# Building a nanobody against an archaeal HEPN domain

The target is a HEPN domain-containing protein from the TACK group of archaea. The site is a mostly helical surface with adjoining loops, where hydrophobic side chains lie among charged and polar ones.

Target sequence: MSGERVNVLKRRSEDFLKLAKELIDRKMLDIASFSVHQACQLRIKASLLRLTGSIPRTHGIRELMGLLANSLEEEGFKQLAEDVRDFVKRYRDTLIDVEYSYTESRYGLASLPQSTVNRMVGVAEELFKFLEGAEKYVLG

Starting nanobody: QVQLQESGGGLVQAGGSLRLSCAASGNINSGIILGWYRQAPGKEREFVAGIYEEDTFYADSVKGRFTISRDNAKNTVYLQMNSLKPEDTAVYYCAAIDISRGAIYWGQGTQVTVSS

The two are predicted to dock like this:
């Protein structure tokens, strides 16, 4: 696997997540929410690059997770694929908010309440933990 | 590490247009989110528009009317403001956010006044 490209994406995703938390503290919620989306998108793309050797062009978080689940299932990791799908179901509303912050950036960024952006950071943190565990299991 | 200087503000009648410029010194080409914020008297500074690589994003109040862009050769970011309204009256600030360092750099601001 191309560990260098994967590591670049993971580091960028971590930088965006750290930035999002700092921006919330500064009441810069619009850029914080964009930063959460970038963190999630890049982190999932890092997993996809590691498992499939390519990065899809899509930006939807749930679509990217769906692609990840499909790839895991094709490689014989059926339970882990279901765990990915269960993650999406569990956090569906917050993942929609994350997608909204990016989708609206092309047509206008809606101002989200701080409580919503805080939940988005929380789900992003759970996503990072989940994906790290999934990668260790697959590559382990 | 990044210095920002806004220009192009002024007085304009409602329905008019202005183009703001933000000249930067230092690196704004990679790892940097560029943006515009504004602050009206007695109000908190609020987001207007941002650009990161090819992605642009806007506050709801300005979408369809304002366009952010950048010219990497000139190290400059622009805000094209069309269909201006009196509620757009504010000091407009350019911002640069270094993603890896978490550092935020602000310009000094340029006044935009929209008369009815």
């Amino acid at each position: 696997m191309s560990g260098e490209r994967v590591n670049v994406l993971k580091r960028r995703s971590e930088d965006f997540l750290k930035l999002a938390k700092e921006l919330i503290d500064r009441k810069m919620l619009d850029i914080a929410s964009f930063s959460v989306h970038q963190a999630c998108q890049l982190r999932i793309k890092a997993s996809l690059l590691r498992l499939t050797g390519s990065i899809p062009r899509t930006h939807g978080i749930r679509e990217l997770m769906g692609l990840l689940a499909n790839s895991l299932e094709e490689e014989g990791f059926k339970q882990l694929a279901e765990d990915v799908r269960d993650f999406v179901k569990r956090y569906r509303d917050t993942l929609i908010d994350v997608e909204y912050s990016y989708t609206e950036s092309r047509y206008g960024l809606a101002s989200l309440p701080q409580s919503t952006v805080n939940r988005m950071v929380g789900v992003a943190e759970e996503l990072f933990k989940f994906l790290e565990g999934a990668e260790k299991y697959v590559l382990g | 590490q990044v210095q920002l200087q806004e220009s192009g503000g002024g007085l304009v009648q409602a329905g008019g247009s202005l183009r703001l410029s933000c000249a930067a010194s230092g690196n704004i080409n990679s790892g940097i989110i560029l943006g515009w914020y504004r602050q009206a008297p007695g109000k908190e500074r609020e987001f207007v528009a941002g650009i990161y690589e090819e992605d642009t994003f806007y506050a709801d109040s300005v979408k369809g009317r304002f366009t952010i862009s950048r010219d990497n050769a000139k190290n400059t970011v622009y805000l094209q403001m069309n269909s201006l309204k009196p509620e757009d009256t504010a000091v407009y600030y350019c911002a640069a956010i270094d993603i890896s360092r978490g550092a935020i750099y602000w310009g000094q601001g340029t006044q935009v006044t929209v008369s009815s």

Residues are numbered sequentially along each chain, without an antibody numbering scheme. All structures and outcomes here were computed, with each substitution's effect inferred from the predicted interface rather than measured.

## p.Thr56Leu/p.Ala59Leu/p.Ile104Leu

Introducing these three leucines loosened predicted binding. In CDR2, Thr56 and Ala59 had only grazed the target's Ser105 and Leu109, and neither replacement found a stable partner. In CDR3, Leu104 lay against the target's Arg26 and Met28, as isoleucine had. The extra hydrophobic bulk apparently bought nothing, and the starting sequence remained the working design.

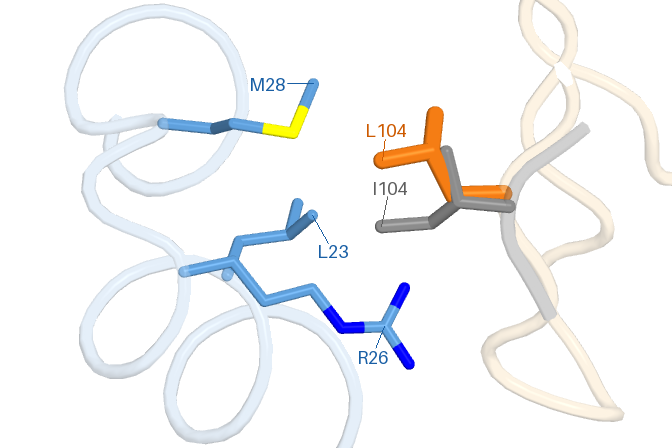
The p.Ile104Leu substitution beside target Leu23, Arg26 and Met28, with the old side chain gray, the new one orange and target residues blue. These views use one predicted model apiece and draw its polar contacts as dashes; the text counts only contacts that most of the models share.

## p.Ile33Thr/p.Tyr52Gln/p.Ile97Gln

Compared with the working design, this variant produced much looser predicted binding, and the nanobody could not be reliably placed. Its Ile33 (CDR1) had touched target Ile31, its Tyr52 (CDR2) target Phe16 and Phe34, and its Ile97 (CDR3) target Leu19 and Ile31. Polar replacements probably suited this greasy patch poorly, though their separate effects are unknown.

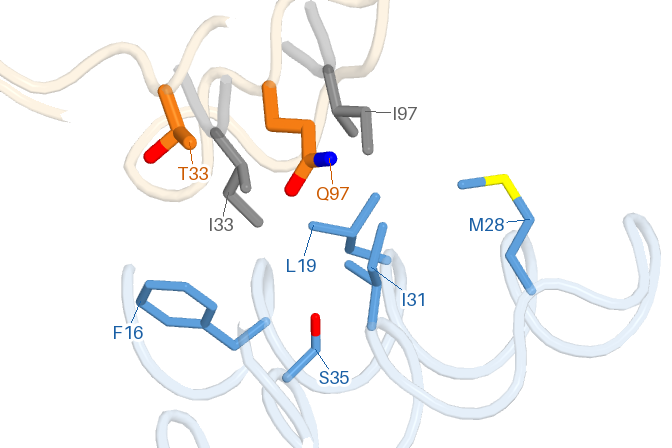
The p.Ile97Gln and p.Ile33Thr substitutions near target Phe16, Leu19, Met28 and Ile31.

## p.Ser100Met

Predicted affinity was lower with this CDR3 substitution. Methionine merely brushed target Asp15, as serine had, while the binder's Phe57 lost contact with target Ile31. The local contacts do not explain that distant change.

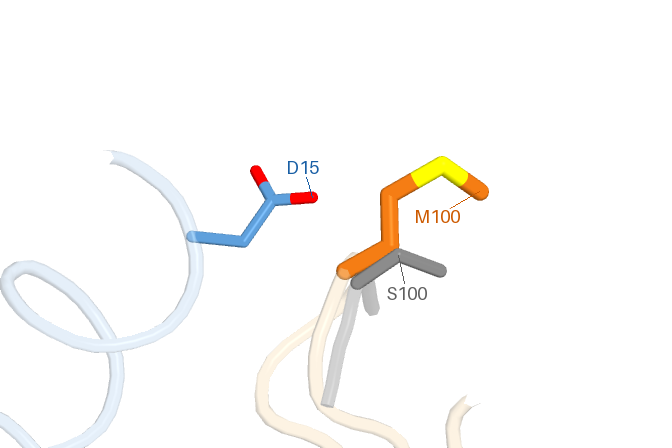
The p.Ser100Met substitution beside target Asp15.

## p.Asp55Tyr/p.Ile97Val/p.Ile99Met

With these substitutions, modelled binding loosened sharply and no dependable complex emerged. Asp55 in CDR2 had rested against target Phe34 and hydrogen-bonded to target Tyr102, while Ile97 and Ile99 in CDR3 had both contacted target Leu19. A bulky ring at 55 or the reshaped CDR3 side chains could have spoiled the fit.

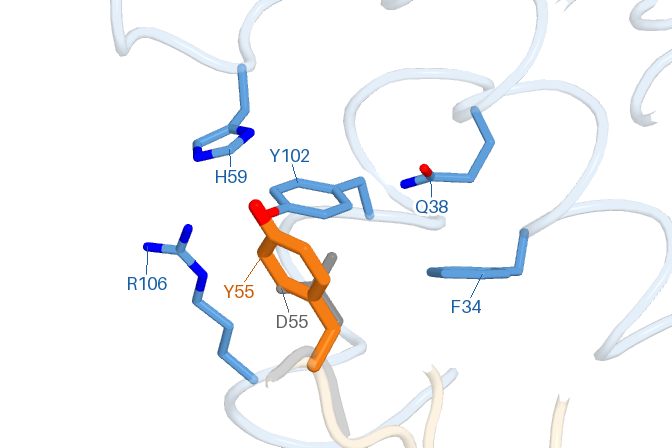
The p.Asp55Tyr substitution, overlaid on the earlier design's pose, near target Phe34, Gln38, His59 and Tyr102.

## p.Gly31Asp

This CDR1 substitution produced tighter predicted binding than the working design. Glycine had made no lasting contact, whereas aspartate formed a salt bridge with target Arg12. The binder's Tyr52 also gained a hydrogen bond to that arginine, and its Lys63 one to the backbone of target Tyr107. Pairing opposite charges beside the hydrophobic patch likely drove the gain, and Asp31 joined the working design.

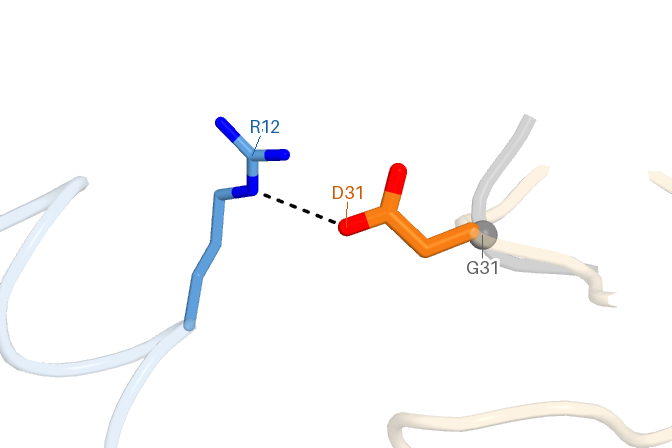
The p.Gly31Asp substitution beside target Arg12.

## p.Ala59Trp/p.Ile99His/p.Ser100His

This variant's computed affinity was far lower, and its placement uncertain. The binder's Ala59 and Ser100 had been marginal contacts, but its Ile99 had nestled against target Asp15, Phe16 and Leu19. A polar ring may have fitted there badly, although the other two rings could also have caused crowding.

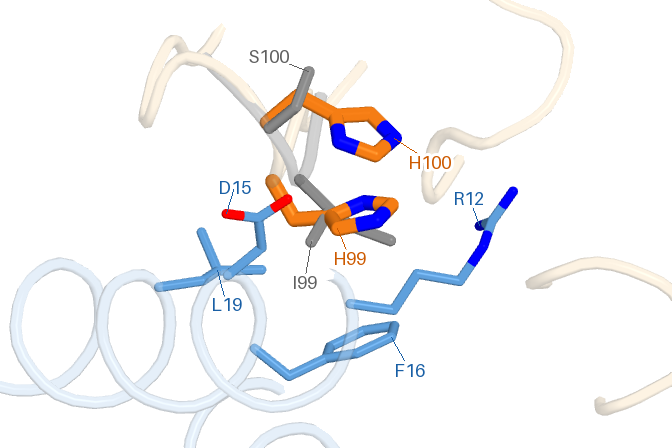
The p.Ile99His and p.Ser100His substitutions near target Arg12, Asp15, Phe16 and Leu19.

## p.Ile33Arg/p.Tyr52Leu/p.Ile99Met

Introducing this trio greatly weakened predicted binding and left the docking unresolved. The binder's Ile33 and Tyr52 had both leaned on target Phe34, and its Ile99 on target Phe16 and Leu19. Putting a charge into this nonpolar area while removing an aromatic ring was plausibly costly.

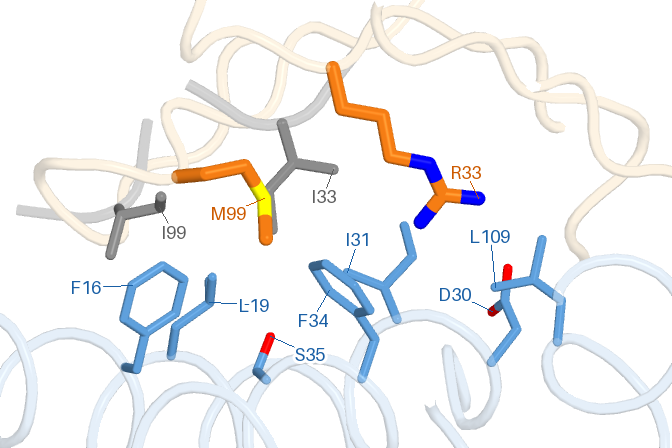
The p.Ile33Arg and p.Ile99Met substitutions near target Phe16, Leu19, Ile31 and Phe34.

## p.Gly102Arg

Relative to the working design, this CDR3 substitution tightened modelled binding. Glycine had skimmed target Leu19 and Glu22, while arginine lay along both and reached target Lys18. The added contact from its long side chain seemingly outweighed having the lysine's positive charge nearby. Arg102 was carried forward with Asp31.

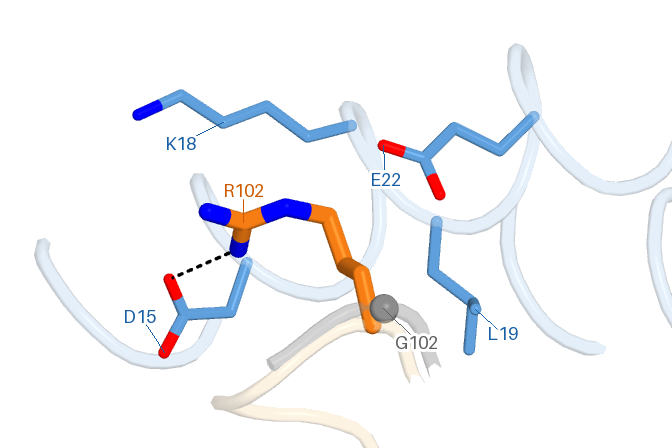
The p.Gly102Arg substitution beside target Asp15, Lys18, Leu19 and Glu22.

## p.Asp31His/p.Ile97Leu/p.Ile99Glu

Predicted affinity was much lower for this variant. The binder's His31 made a hydrogen bond to target Arg12 in place of the salt bridge, which its Glu99 took over. But binder positions 97, 99 and 102 all lost contact with target Leu19, with Leu97 meeting target Leu23 instead. A relocated salt bridge apparently could not make up for the lost hydrophobic packing.

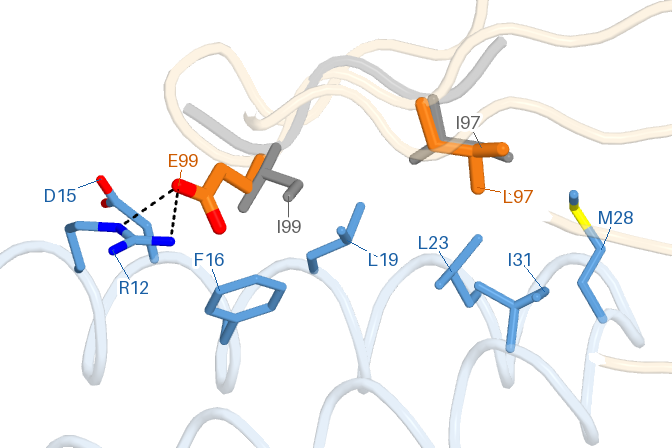
The p.Ile99Glu and p.Ile97Leu substitutions near target Arg12, Phe16, Leu19 and Leu23.

## p.Phe57Ile

Making this single CDR2 substitution loosened predicted binding drastically, with no trustworthy binding geometry. The binder's Phe57 had sat against target Phe34. With its neighbours as they were, the smaller isoleucine perhaps could not stand in for that ring-to-ring contact.

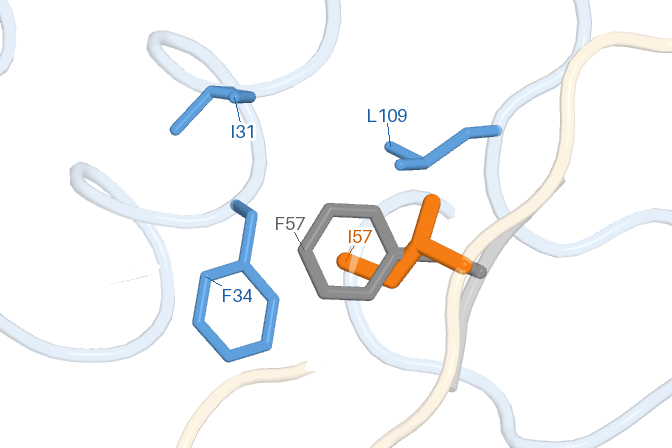
The p.Phe57Ile substitution, overlaid on the earlier design's pose, near target Ile31, Phe34 and Leu109.

## p.Ile33Phe

Phenylalanine here gave looser computed binding than the working design. It touched target Ile31 and Phe34 just as isoleucine had, and the binder's Phe57 picked up target Thr103. However, the binder's Tyr37 lost its packing against target Ile31, and its Asp55 against target Phe34 and Tyr102. The larger ring may have nudged the surfaces apart.

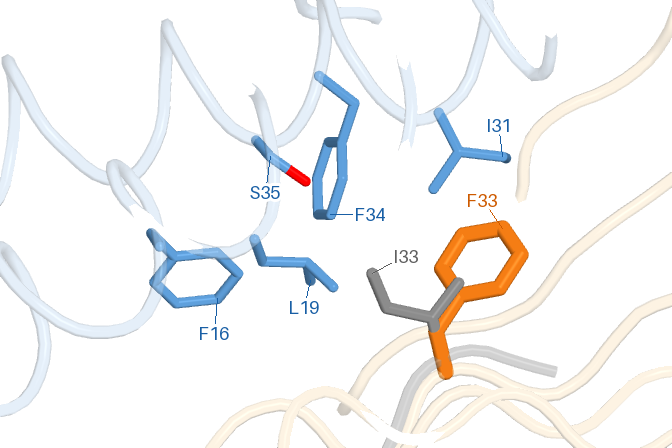
The p.Ile33Phe substitution near target Phe16, Leu19, Ile31 and Phe34.

## p.Tyr52Trp/p.Phe57Trp/p.Ile97Arg

This variant's modelled affinity was far lower, and it found no convincing orientation. The binder's Tyr52 and Phe57 had shared target Phe34, while its Ile97 had contacted target Leu19 and Met28. Two tryptophans may have been too large, or the arginine unwelcome among nonpolar neighbours.

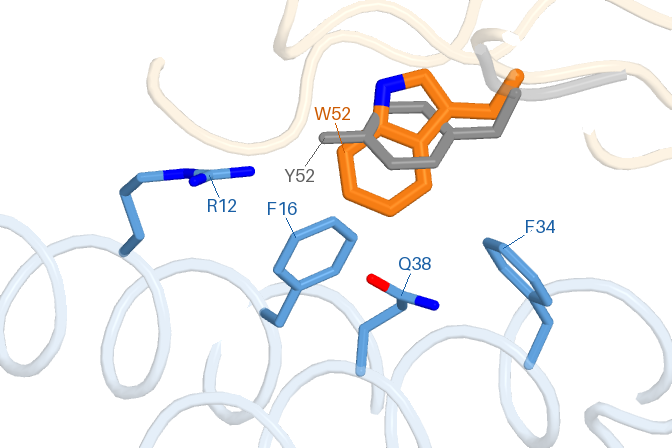
The p.Tyr52Trp substitution, overlaid on the earlier design's pose, near target Arg12, Phe16, Phe34 and Gln38.

## p.Asp31Asn/p.Ile99Leu/p.Ile104Arg

Introducing these substitutions made predicted binding much looser and the complex ill-defined. Neutral Asn31 could not keep the salt bridge to target Arg12, and Arg104 put a positive charge where isoleucine had touched target Leu23, Arg26 and Met28. Either might explain the loss, as might the altered branching at binder position 99.

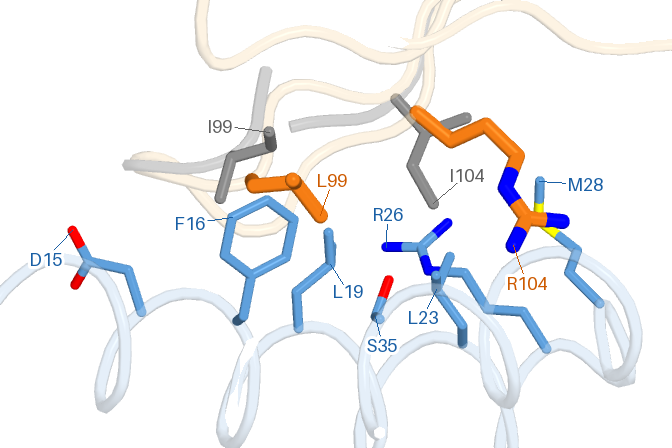
The p.Ile99Leu and p.Ile104Arg substitutions, overlaid on the earlier design's pose, near target Phe16, Leu19, Arg26 and Met28.

## p.Asp31Lys/p.Ile33Leu/p.Ile99Leu

Against the working design, this combination produced far weaker predicted binding, without a credible docked structure. Lys31 reversed the charge that had paired with target Arg12, making repulsion a likely contributor. The leucines also reshaped side chains that had met target Phe16, Leu19, Ile31 and Phe34.

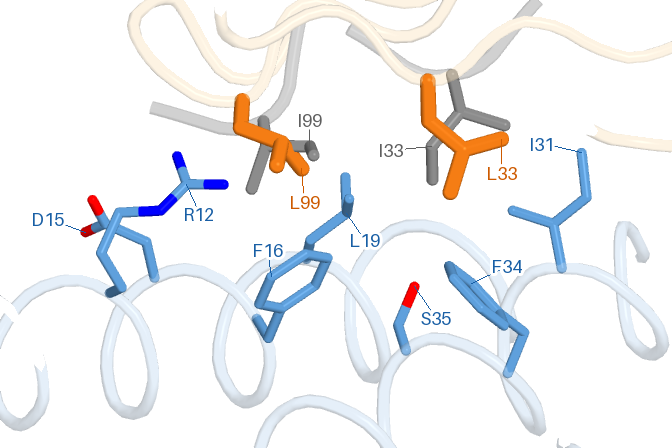
The p.Ile99Leu and p.Ile33Leu substitutions near target Phe16, Leu19, Ile31 and Phe34.

## p.Tyr52Phe/p.Phe57Ile/p.Ile99Val

Predicted affinity was higher for this variant, which became the working design. The binder's Phe52 gave up the hydrogen bond to target Arg12 but stayed against target Phe16, Phe34 and Gln38. Its Val99, β-branched like isoleucine, kept the same partners. Its Ile57 held target Phe34 and added target Asp30 and Tyr102, while its Asp55 gained a hydrogen bond to target Gln38.

Since p.Phe57Ile alone had fared so poorly, its effect evidently depended on one or both companions. Perhaps trimming these side chains together let the surfaces settle differently.

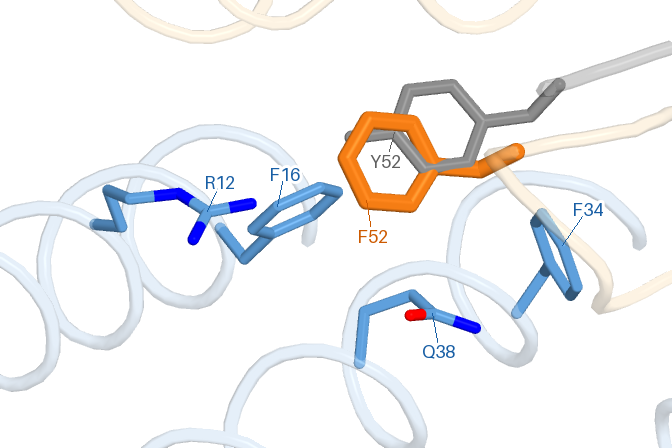
The p.Tyr52Phe substitution near target Arg12, Phe16, Phe34 and Gln38.

## The resulting design

The best design overall carried p.Gly31Asp/p.Tyr52Phe/p.Phe57Ile/p.Ile99Val/p.Gly102Arg. Its interface was confidently modelled, and its predicted binding was far better than the starting nanobody's.

Final sequence: QVQLQESGGGLVQAGGSLRLSCAASGNINSDIILGWYRQAPGKEREFVAGIFEEDTIYADSVKGRFTISRDNAKNTVYLQMNSLKPEDTAVYYCAAIDVSRRAIYWGQGTQVTVSS

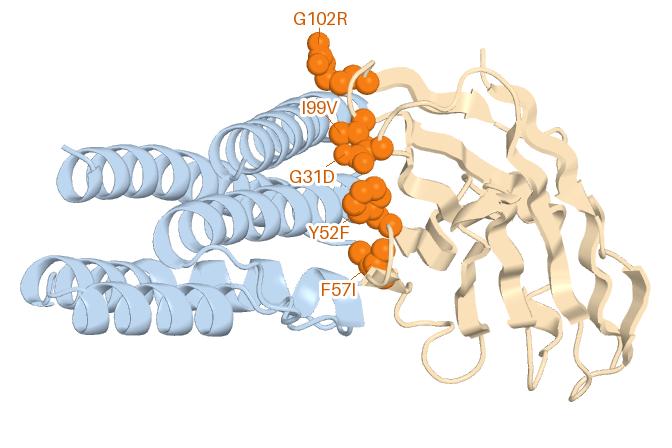
The whole final complex, with the target pale blue, the binder pale orange and side chains that differ from the start as orange spheres.

## What this target wants from a binder

The predictions favored close-fitting hydrophobic side chains over the target's Phe16, Leu19, Ile31 and Phe34. The binder supplied isoleucines at 33 and 97, a β-branched residue at 99, and Phe52 with Ile57, a pair that succeeded alongside Val99. Its Ile104 and framework Tyr37 covered target Met28, and its framework Phe47 met target Asp30 and Ile31.

Around that core, the predictions favored complementary polar groups. In the final model, the binder's Asp31 and Glu53 formed salt bridges with target Arg12, and its Arg102 formed one with target Glu22. Its Asp55 hydrogen-bonded to target Gln38, Gln41 and His59.

The models argued against extra bulk at binder position 33 and methionine at 100. Variants that put polar or charged groups in the core, or removed the acid at binder position 31, also fared badly, though always with other substitutions present. Position 57 is best judged together with the rest of the interface, since the same isoleucine had opposite predicted outcomes in different company.